Mutations in a minibinder against an Arthrobacter hotdog fold thioesterase

The binder covers a patch of the Arthrobacter hotdog fold thioesterase made of largely nonpolar strand surface, bordered by a helix and by loops that offer backbone hydrogen bonding groups. It is a 78-residue minibinder that meets this patch with helices 1 and 4. All structures and binding outcomes are computed from models of the complex, and none is measured.

Target sequence: MTASEMRSKTLEYSPAERDVARIFSRTGLEHLQALAAGEVPGPPISSHVGLRIVSVSEGDVVMTAEPDESHYNPIGSVHGGFFATVLDSACGCAVHSTLPAGAGYTSLELKVSFLRPATADTGTVTAHGWVTKAGRNAAFVEADLRDAAGRVLATASSTCLVVGPEPSGR

Starting binder, the initial running best: GRYRRFALRFYFNYMIQFAKYLEKKEDNEEMKELVEELEELKDSDFDEEFLKKIENALKKAGNEELMRYFERMKEMAR

The two are predicted to dock like this:
Amino acid sequence: MTASEMRSKTLEYSPAERDVARIFSRTGLEHLQALAAGEVPGPPISSHVGLRIVSVSEGDVVMTAEPDESHYNPIGSVHGGFFATVLDSACGCAVHSTLPAGAGYTSLELKVSFLRPATADTGTVTAHGWVTKAGRNAAFVEADLRDAAGRVLATASSTCLVVGPEPSGR
Amino acid sequence: GRYRRFALRFYFNYMIQFAKYLEKKEDNEEMKELVEELEELKDSDFDEEFLKKIENALKKAGNEELMRYFERMKEMAR
Repeated sequence: MTASEMRSKTLEYSPAERDVARIFSRTGLEHLQALAAGEVPGPPISSHVGLRIVSVSEGDVVMTAEPDESHYNPIGSVHGGFFATVLDSACGCAVHSTLPAGAGYTSLELKVSFLRPATADTGTVTAHGWVTKAGRNAAFVEADLRDAAGRVLATASSTCLVVGPEPSGR
Repeated sequence: GRYRRFALRFYFNYMIQFAKYLEKKEDNEEMKELVEELEELKDSDFDEEFLKKIENALKKAGNEELMRYFERMKEMAR
């Protein structure tokens, strides 16, 4: 295959220059609500997979993503890495939505079970992430990814490290 | 656990970011000095001498929120 037969996709994203004041001055829920409302730009990874937050409440997030041909494996279905990226985001955002201003998190583990393939014809996929336990230094979270018919494409579980002030139950 | 070193590094780097936020918010000379001291330590090995240096710097600055961050970090360092 020569370069003249290549396909291209143009991708625009907000640079990763962080506004530290916003990270520490807002709760995770407030930040994610601002993202959902379009008041702040999403992280660069969102442009790669078409991530959007549809709804968020404490410990519970719904996101959508947009698979296309550029996400294919060699056989022409959506790569497992796409599913994992979307599910990791849903898990992380669900954890983030429980955190007070000044607290942060990072993933330690992500386990994905792949249950049904997808293609670009699948269209928009929906991820639902929910915290199952918010421990002192760790959060445990689950997610599923569904097509428009509600069929489960994949499921995930994740353990996240929590840093900073103790999470508030409010 | 098998994530201990990663978790300690992540905690410490996050604490530095929080200190920088507080320094800018309060325009506090003790916080400016604290940030400089913490930055000098960020590539250090995580041993008891390292933890002592951090503790001393935090006590000098007198910030209770950062001390609470550090106490949680120490729990992970055992």

1. Due to F to W at position 10, F to Y at 18, E to H at 75 and M to L at 76, the predicted interaction is undermined. In helix 1, binder F10 lies against target Y105, T106, L161 and V163, whereas W10 reaches only T106, suggesting that the larger ring fits the strands poorly. New contacts, including binder L76 with target N137, do not offset the combined change.

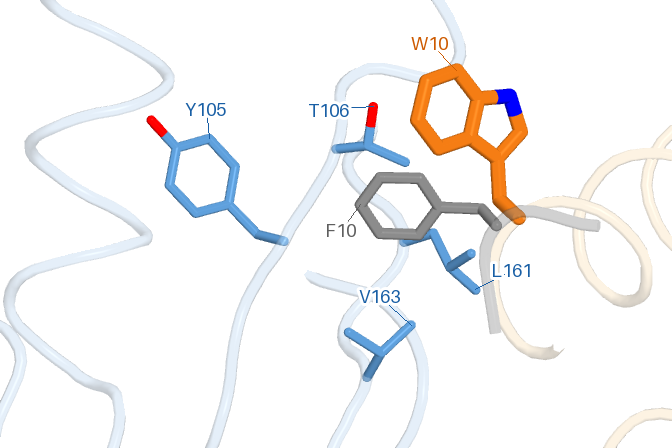
F to W at position 10, with the old side chain gray, the new one orange and target Y105, T106, L161 and V163 blue. The close-ups each come from a single predicted structure, whose polar contacts are dashed; the description keeps to bonds found in a majority of the models.

2. If the binder undergoes Y to L at position 3, its complex is predicted to form about as readily. Leucine, near the start of helix 1, still touches target L108, but target E109 loses its hydrogen bond to binder Y3 and its salt bridge to binder R2. These polar links appear dispensable. The starting design remains the running best.

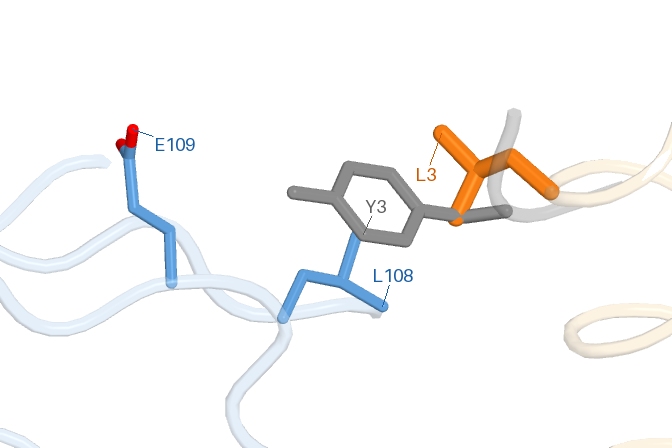
Y to L at position 3, beside target L108 and E109.

3. For Y to S at position 3, F to L at 6, Y to I at 69 and R to N at 72, the model expects binding to fall. In helix 4 of the running best, Y69 hydrogen bonds to target G102, and R72 to target R136, N137 and G164. Shorter side chains may not reach these loops, although the variant's placement is too uncertain to tell.

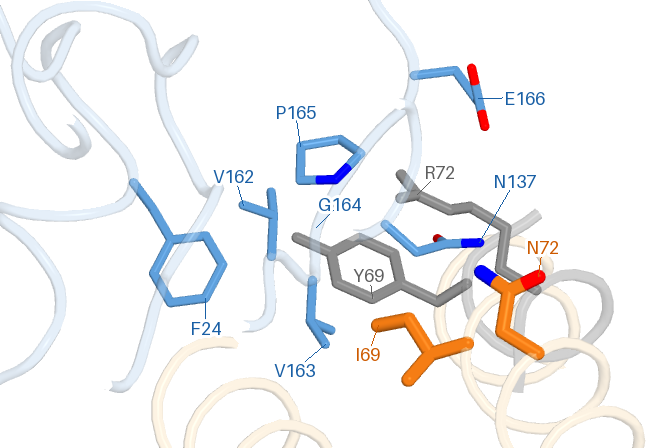
R to N at position 72 and Y to I at 69, near target N137, G164 and P165.

4. Here is what Y to W at position 3, A to V at 7, F to N at 10 and R to W at 72 do to this binder: they sharply lower predicted affinity. No reliable complex emerges. Plausibly, polar asparagine suits the strand surface poorly, and tryptophan cannot reproduce arginine's hydrogen bonds to the target backbone.

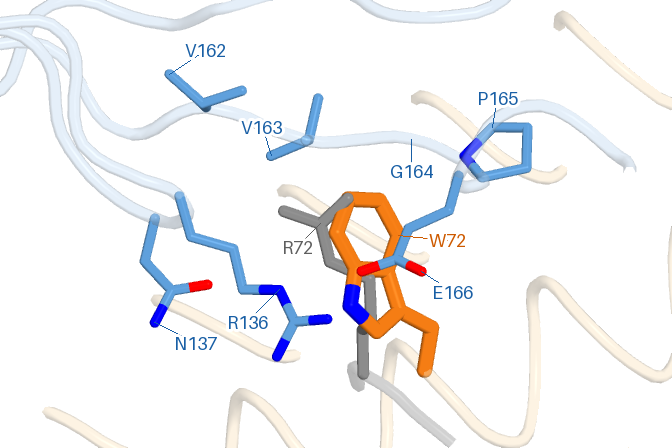
R to W at position 72, near target R136, N137 and G164.

5. Due to Y to F at position 3, A to W at 7, Y to V at 14 and Y to V at 21, the modelled interaction is severely undermined. In the running best, small A7 sits against target L161, while Y14 and Y21 both contact F24 on the target helix. Crowding at the first site and lost coverage at the second are possible causes, but the variant cannot be placed with confidence.

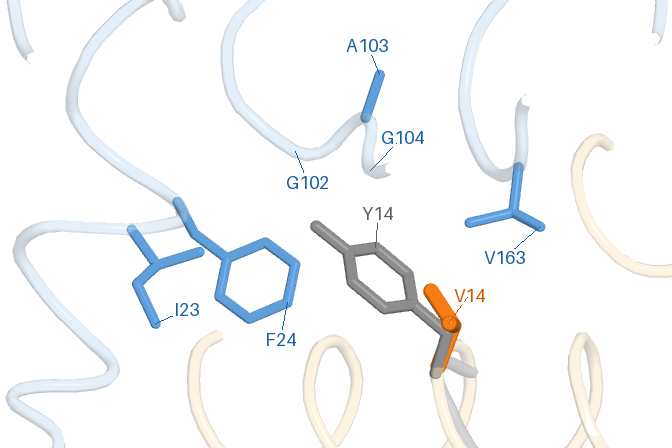
Y to V at position 14, laid onto the earlier design's pose, near target F24, G104 and V163.

6. If the binder undergoes F to Y at position 6, Y to F at 11, F to V at 18 and R to Y at 72, its complex is expected to form far less readily. The mutations remove the hydroxyl of binder Y11 and the guanidinium of binder R72, both of which bond to target N137 and nearby backbone. With no dependable geometry, the loss cannot be assigned to any one change.

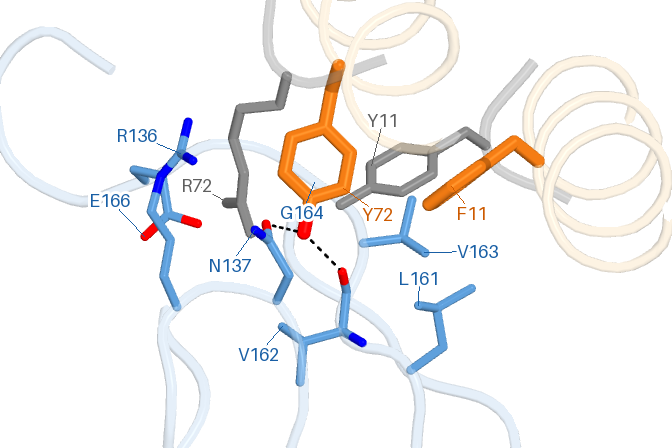
R to Y at position 72 and Y to F at 11, near target R136, N137 and V162.

7. For F to I at position 6, F to Y at 10, Y to V at 69 and M to L at 76, the model expects binding to fall. Binder F6 originally covers target T106 and L108, next to binder F10. Removing one ring and adding a hydroxyl to the other may disturb this packing, though how the variant sits is unresolved.

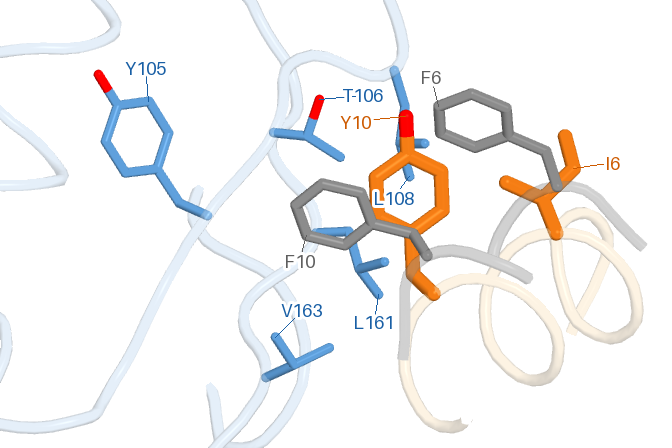
F to Y at position 10 and F to I at 6, near target T106, L108 and L161.

8. Together, F to Y at position 10, Y to F at 11, Y to M at 14 and R to N at 72 greatly lower predicted affinity. They alter the binder's packing on the strands and its hydrogen bonding groups at once, including the Y14 side chain that bonds to the backbone of target A103 and G104. The model offers no trustworthy arrangement that explains the drop.

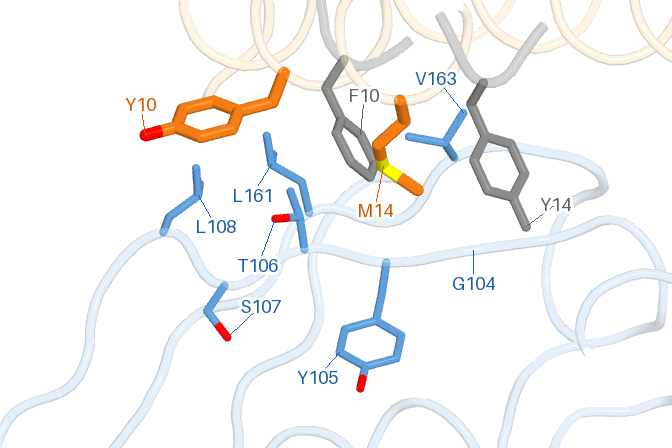
Y to M at position 14 and F to Y at 10, near target G104, T106 and V163.

9. With Y to M at position 14 alone, the predicted interaction is essentially undisturbed. Methionine gives up the bonds to target A103 and G104 but stays against target F24 and V163, so nonpolar contact seems sufficient here. This mutation by itself therefore does not account for variant 8. The running best is unchanged.

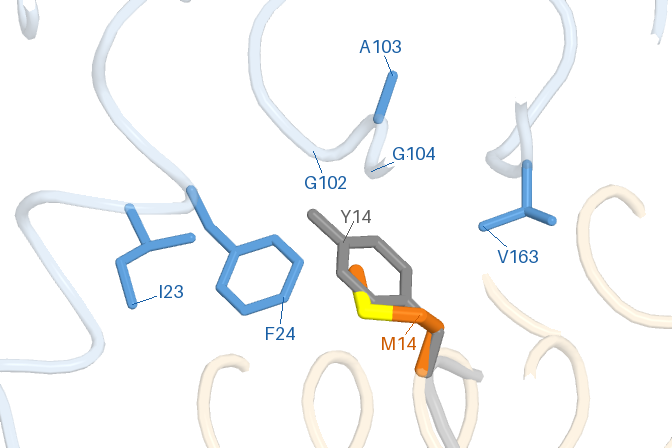
Y to M at position 14, among target F24, A103, G104 and V163.

10. If the binder undergoes E to D at position 75, its complex is predicted to form more readily. In helix 4, glutamate only grazes target R136, whereas aspartate forms a salt bridge with it. Since the charge is the same, the shorter side chain probably positions the carboxylate better. Binder Y11 also gains a hydrogen bond to the backbone of target G164. This variant becomes the running best.

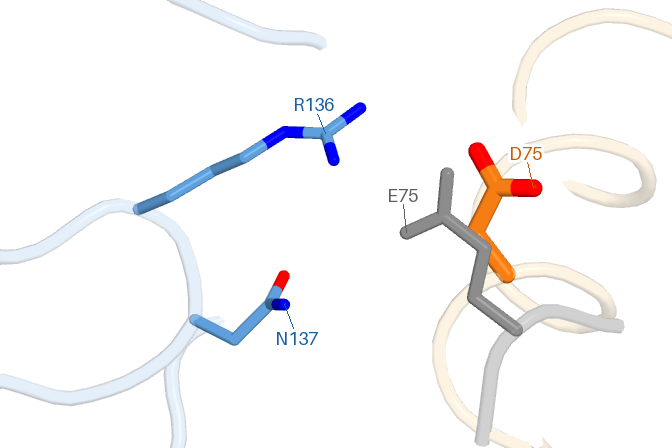
E to D at position 75, beside target R136 and N137.

11. For Y to M at position 3, F to Y at 6, Y to A at 11 and Y to S at 69, the model expects binding to hold. Hydrogen bonds from the replaced tyrosines to target E109, G164 and G102 disappear, while binder F18 gains contact with target G102 and P165. New packing may balance the lost bonds. These mutations are not carried forward.

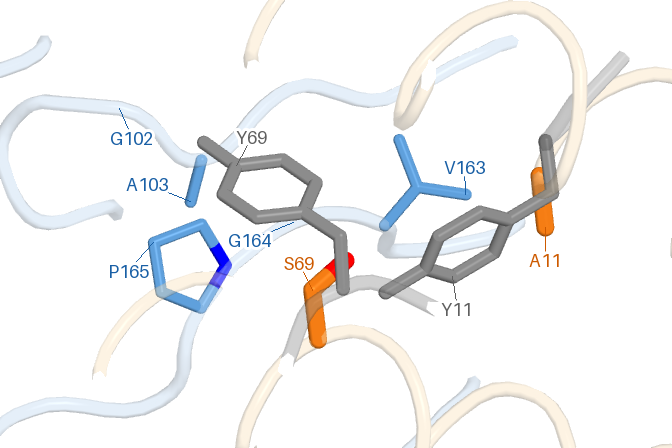
Y to S at position 69 and Y to A at 11, near target G102, G164 and P165.

12. Here is what F to L at position 18 does to this binder: it lowers predicted affinity. Both side chains reach from helix 1 to target F24, so the contacts do not explain the difference. The running best keeps F18.

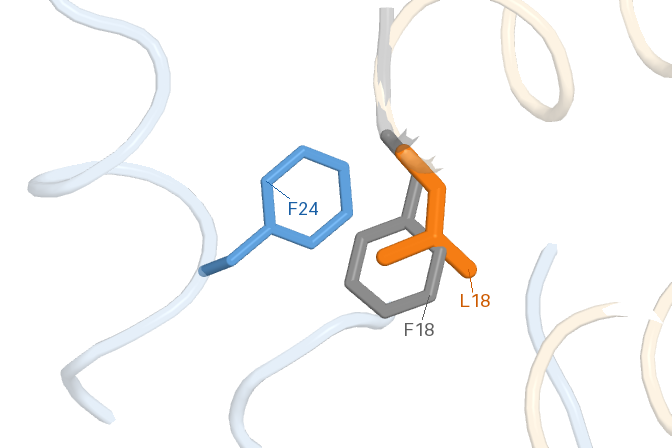
F to L at position 18, beside target F24.

13. Due to R to V at position 2, F to H at 10, R to G at 72 and D to L at 75, the computed interaction is strongly undermined. Leucine cannot form the salt bridge to target R136, glycine has no side chain to reach the target loops, and histidine brings polarity to the strands. Any of these could contribute, and the bound arrangement is uncertain.

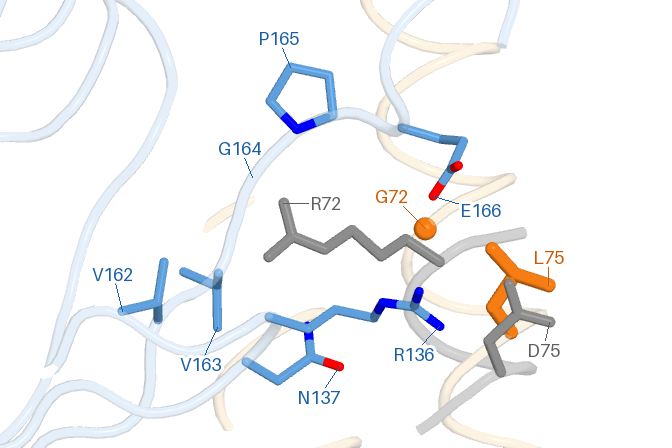
R to G at position 72 and D to L at 75, near target R136, N137 and G164.

14. If the binder undergoes F to Q at position 10, its complex is expected to form far less readily. Glutamine retains contact with target T106 and L161 but loses Y105 and V163. Binder Y14 also trades its backbone partners, target G102 and A103, for target Y105. This single mutation suggests that the phenyl ring both covers nonpolar surface and holds helix 1 in position.

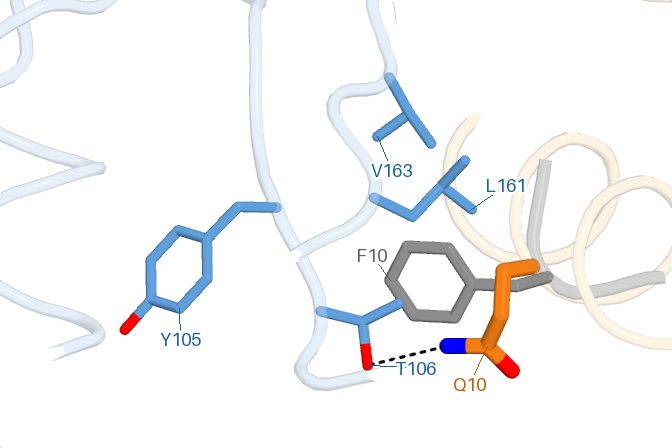
F to Q at position 10, over target Y105, T106, L161 and V163.

15. For Y to T at position 69, the model expects binding to fall. Tyrosine bonds to the backbone of target G102 and rests on target G164 and P165, while threonine makes no lasting contact. Binder Y11 and Y14 also lose bonds to target G164 and A103, respectively, so the disturbance seems to spread from helix 4 to helix 1.

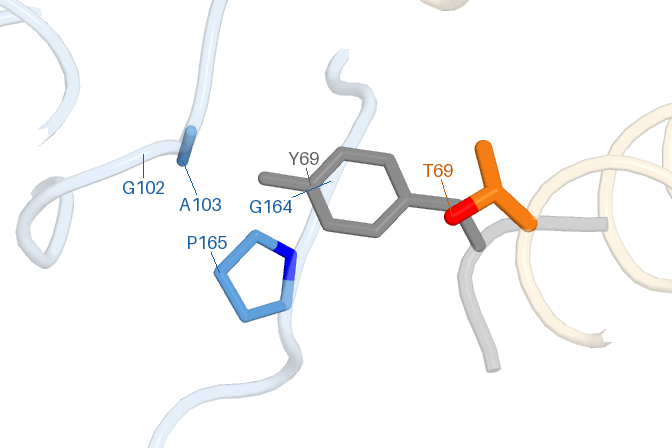
Y to T at position 69, near target G102, G164 and P165.

16. In combination, A to F at position 7, F to Q at 10, Y to L at 14 and R to H at 72 lower predicted affinity. The binder sits differently, with L14 on the strand residues that F10 formerly covered, and H72 touching target N137 without arginine's hydrogen bonds. Leucine may partly substitute for the missing ring, which would fit a milder loss than in variant 14.

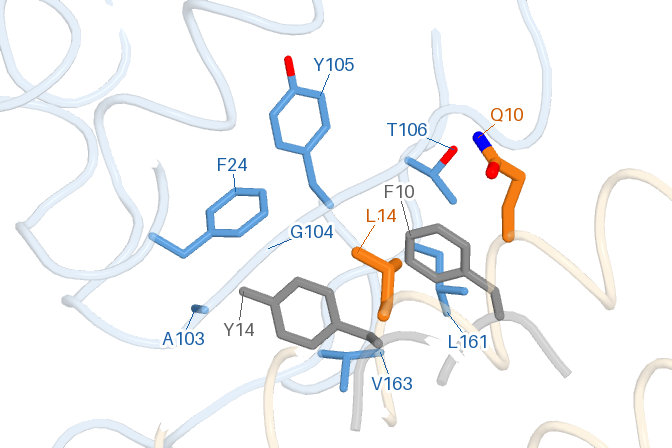
Y to L at position 14 and F to Q at 10, near target Y105, T106, L161 and V163.

17. Due to Y to A at position 11, Y to W at 14, Q to S at 17 and Y to S at 69, the predicted interaction is reinforced. Binder W14 spans target F24, A103, G104 and V163 and bonds to the backbone of G102, combining a broad ring with a hydrogen bond donor. Binder F18 adds contacts with target G102 and P165. Variant 11 shares A11 and S69 without a gain, which hints at W14 or S17 but isolates neither. All four mutations join D75 in the running best.

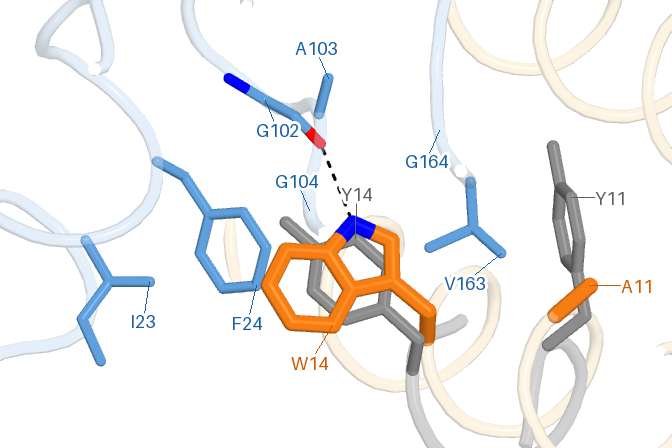
Y to W at position 14 and Y to A at 11, near target F24, G102 and V163.

18. If the binder undergoes Y to M at position 3, F to L at 18, E to M at 65 and E to L at 71, its complex is predicted to form more readily. In helix 4, M65 lies against target A101 and P165, a nonpolar spot that glutamate hardly reaches, while binder L71 only brushes the target. Binder M3 retains target L108, binder L18 retains target F24 and P165, and binder R72 gains a bond to the P165 backbone. L18 is unfavorable in variant 12, so either its new surroundings suit it or the other mutations outweigh its cost. All four are kept.

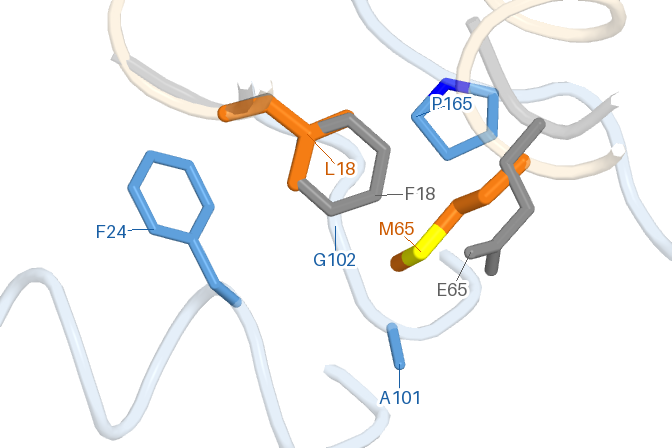
F to L at position 18 and E to M at 65, near target F24, A101 and P165.

Variant 18 is the best design overall and is predicted to bind far better than the start. It combines the mutations of variants 10, 17 and 18.

Final binder: GRMRRFALRFAFNWMISLAKYLEKKEDNEEMKELVEELEELKDSDFDEEFLKKIENALKKAGNEMLMRSFLRMKDMAR

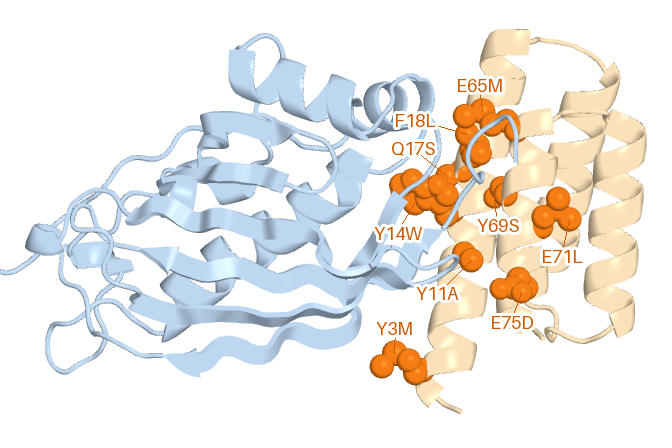
The whole final complex, with the target pale blue, the binder pale orange and side chains that differ from the start as orange spheres.

The predictions favor a nonpolar face on helix 1, centered on phenylalanine at binder position 10 over target T106, L161 and V163. Binder M3, F6, A7 and A11 extend this strand coverage, while W14, S17, L18 and Y21 surround target F24. Position 14 suits a large hydrophobic side chain, and the tyrosine hydrogen bonds at positions 3, 11 and 14 appear replaceable.

On helix 4, the predictions favor aspartate at 75 to pair with target R136. Arginine at 72 bonds to the target's loop backbone, and every variant replacing it fares worse, although none changes it alone. Binder M65 and S69 fit around target P165, with support only from combined mutations. The changes to avoid are glutamine at 10, threonine at 69 and, less certainly, other replacements of binder F10 or R72. Leucine at 18 is disfavored on its own and is supported only alongside other mutations.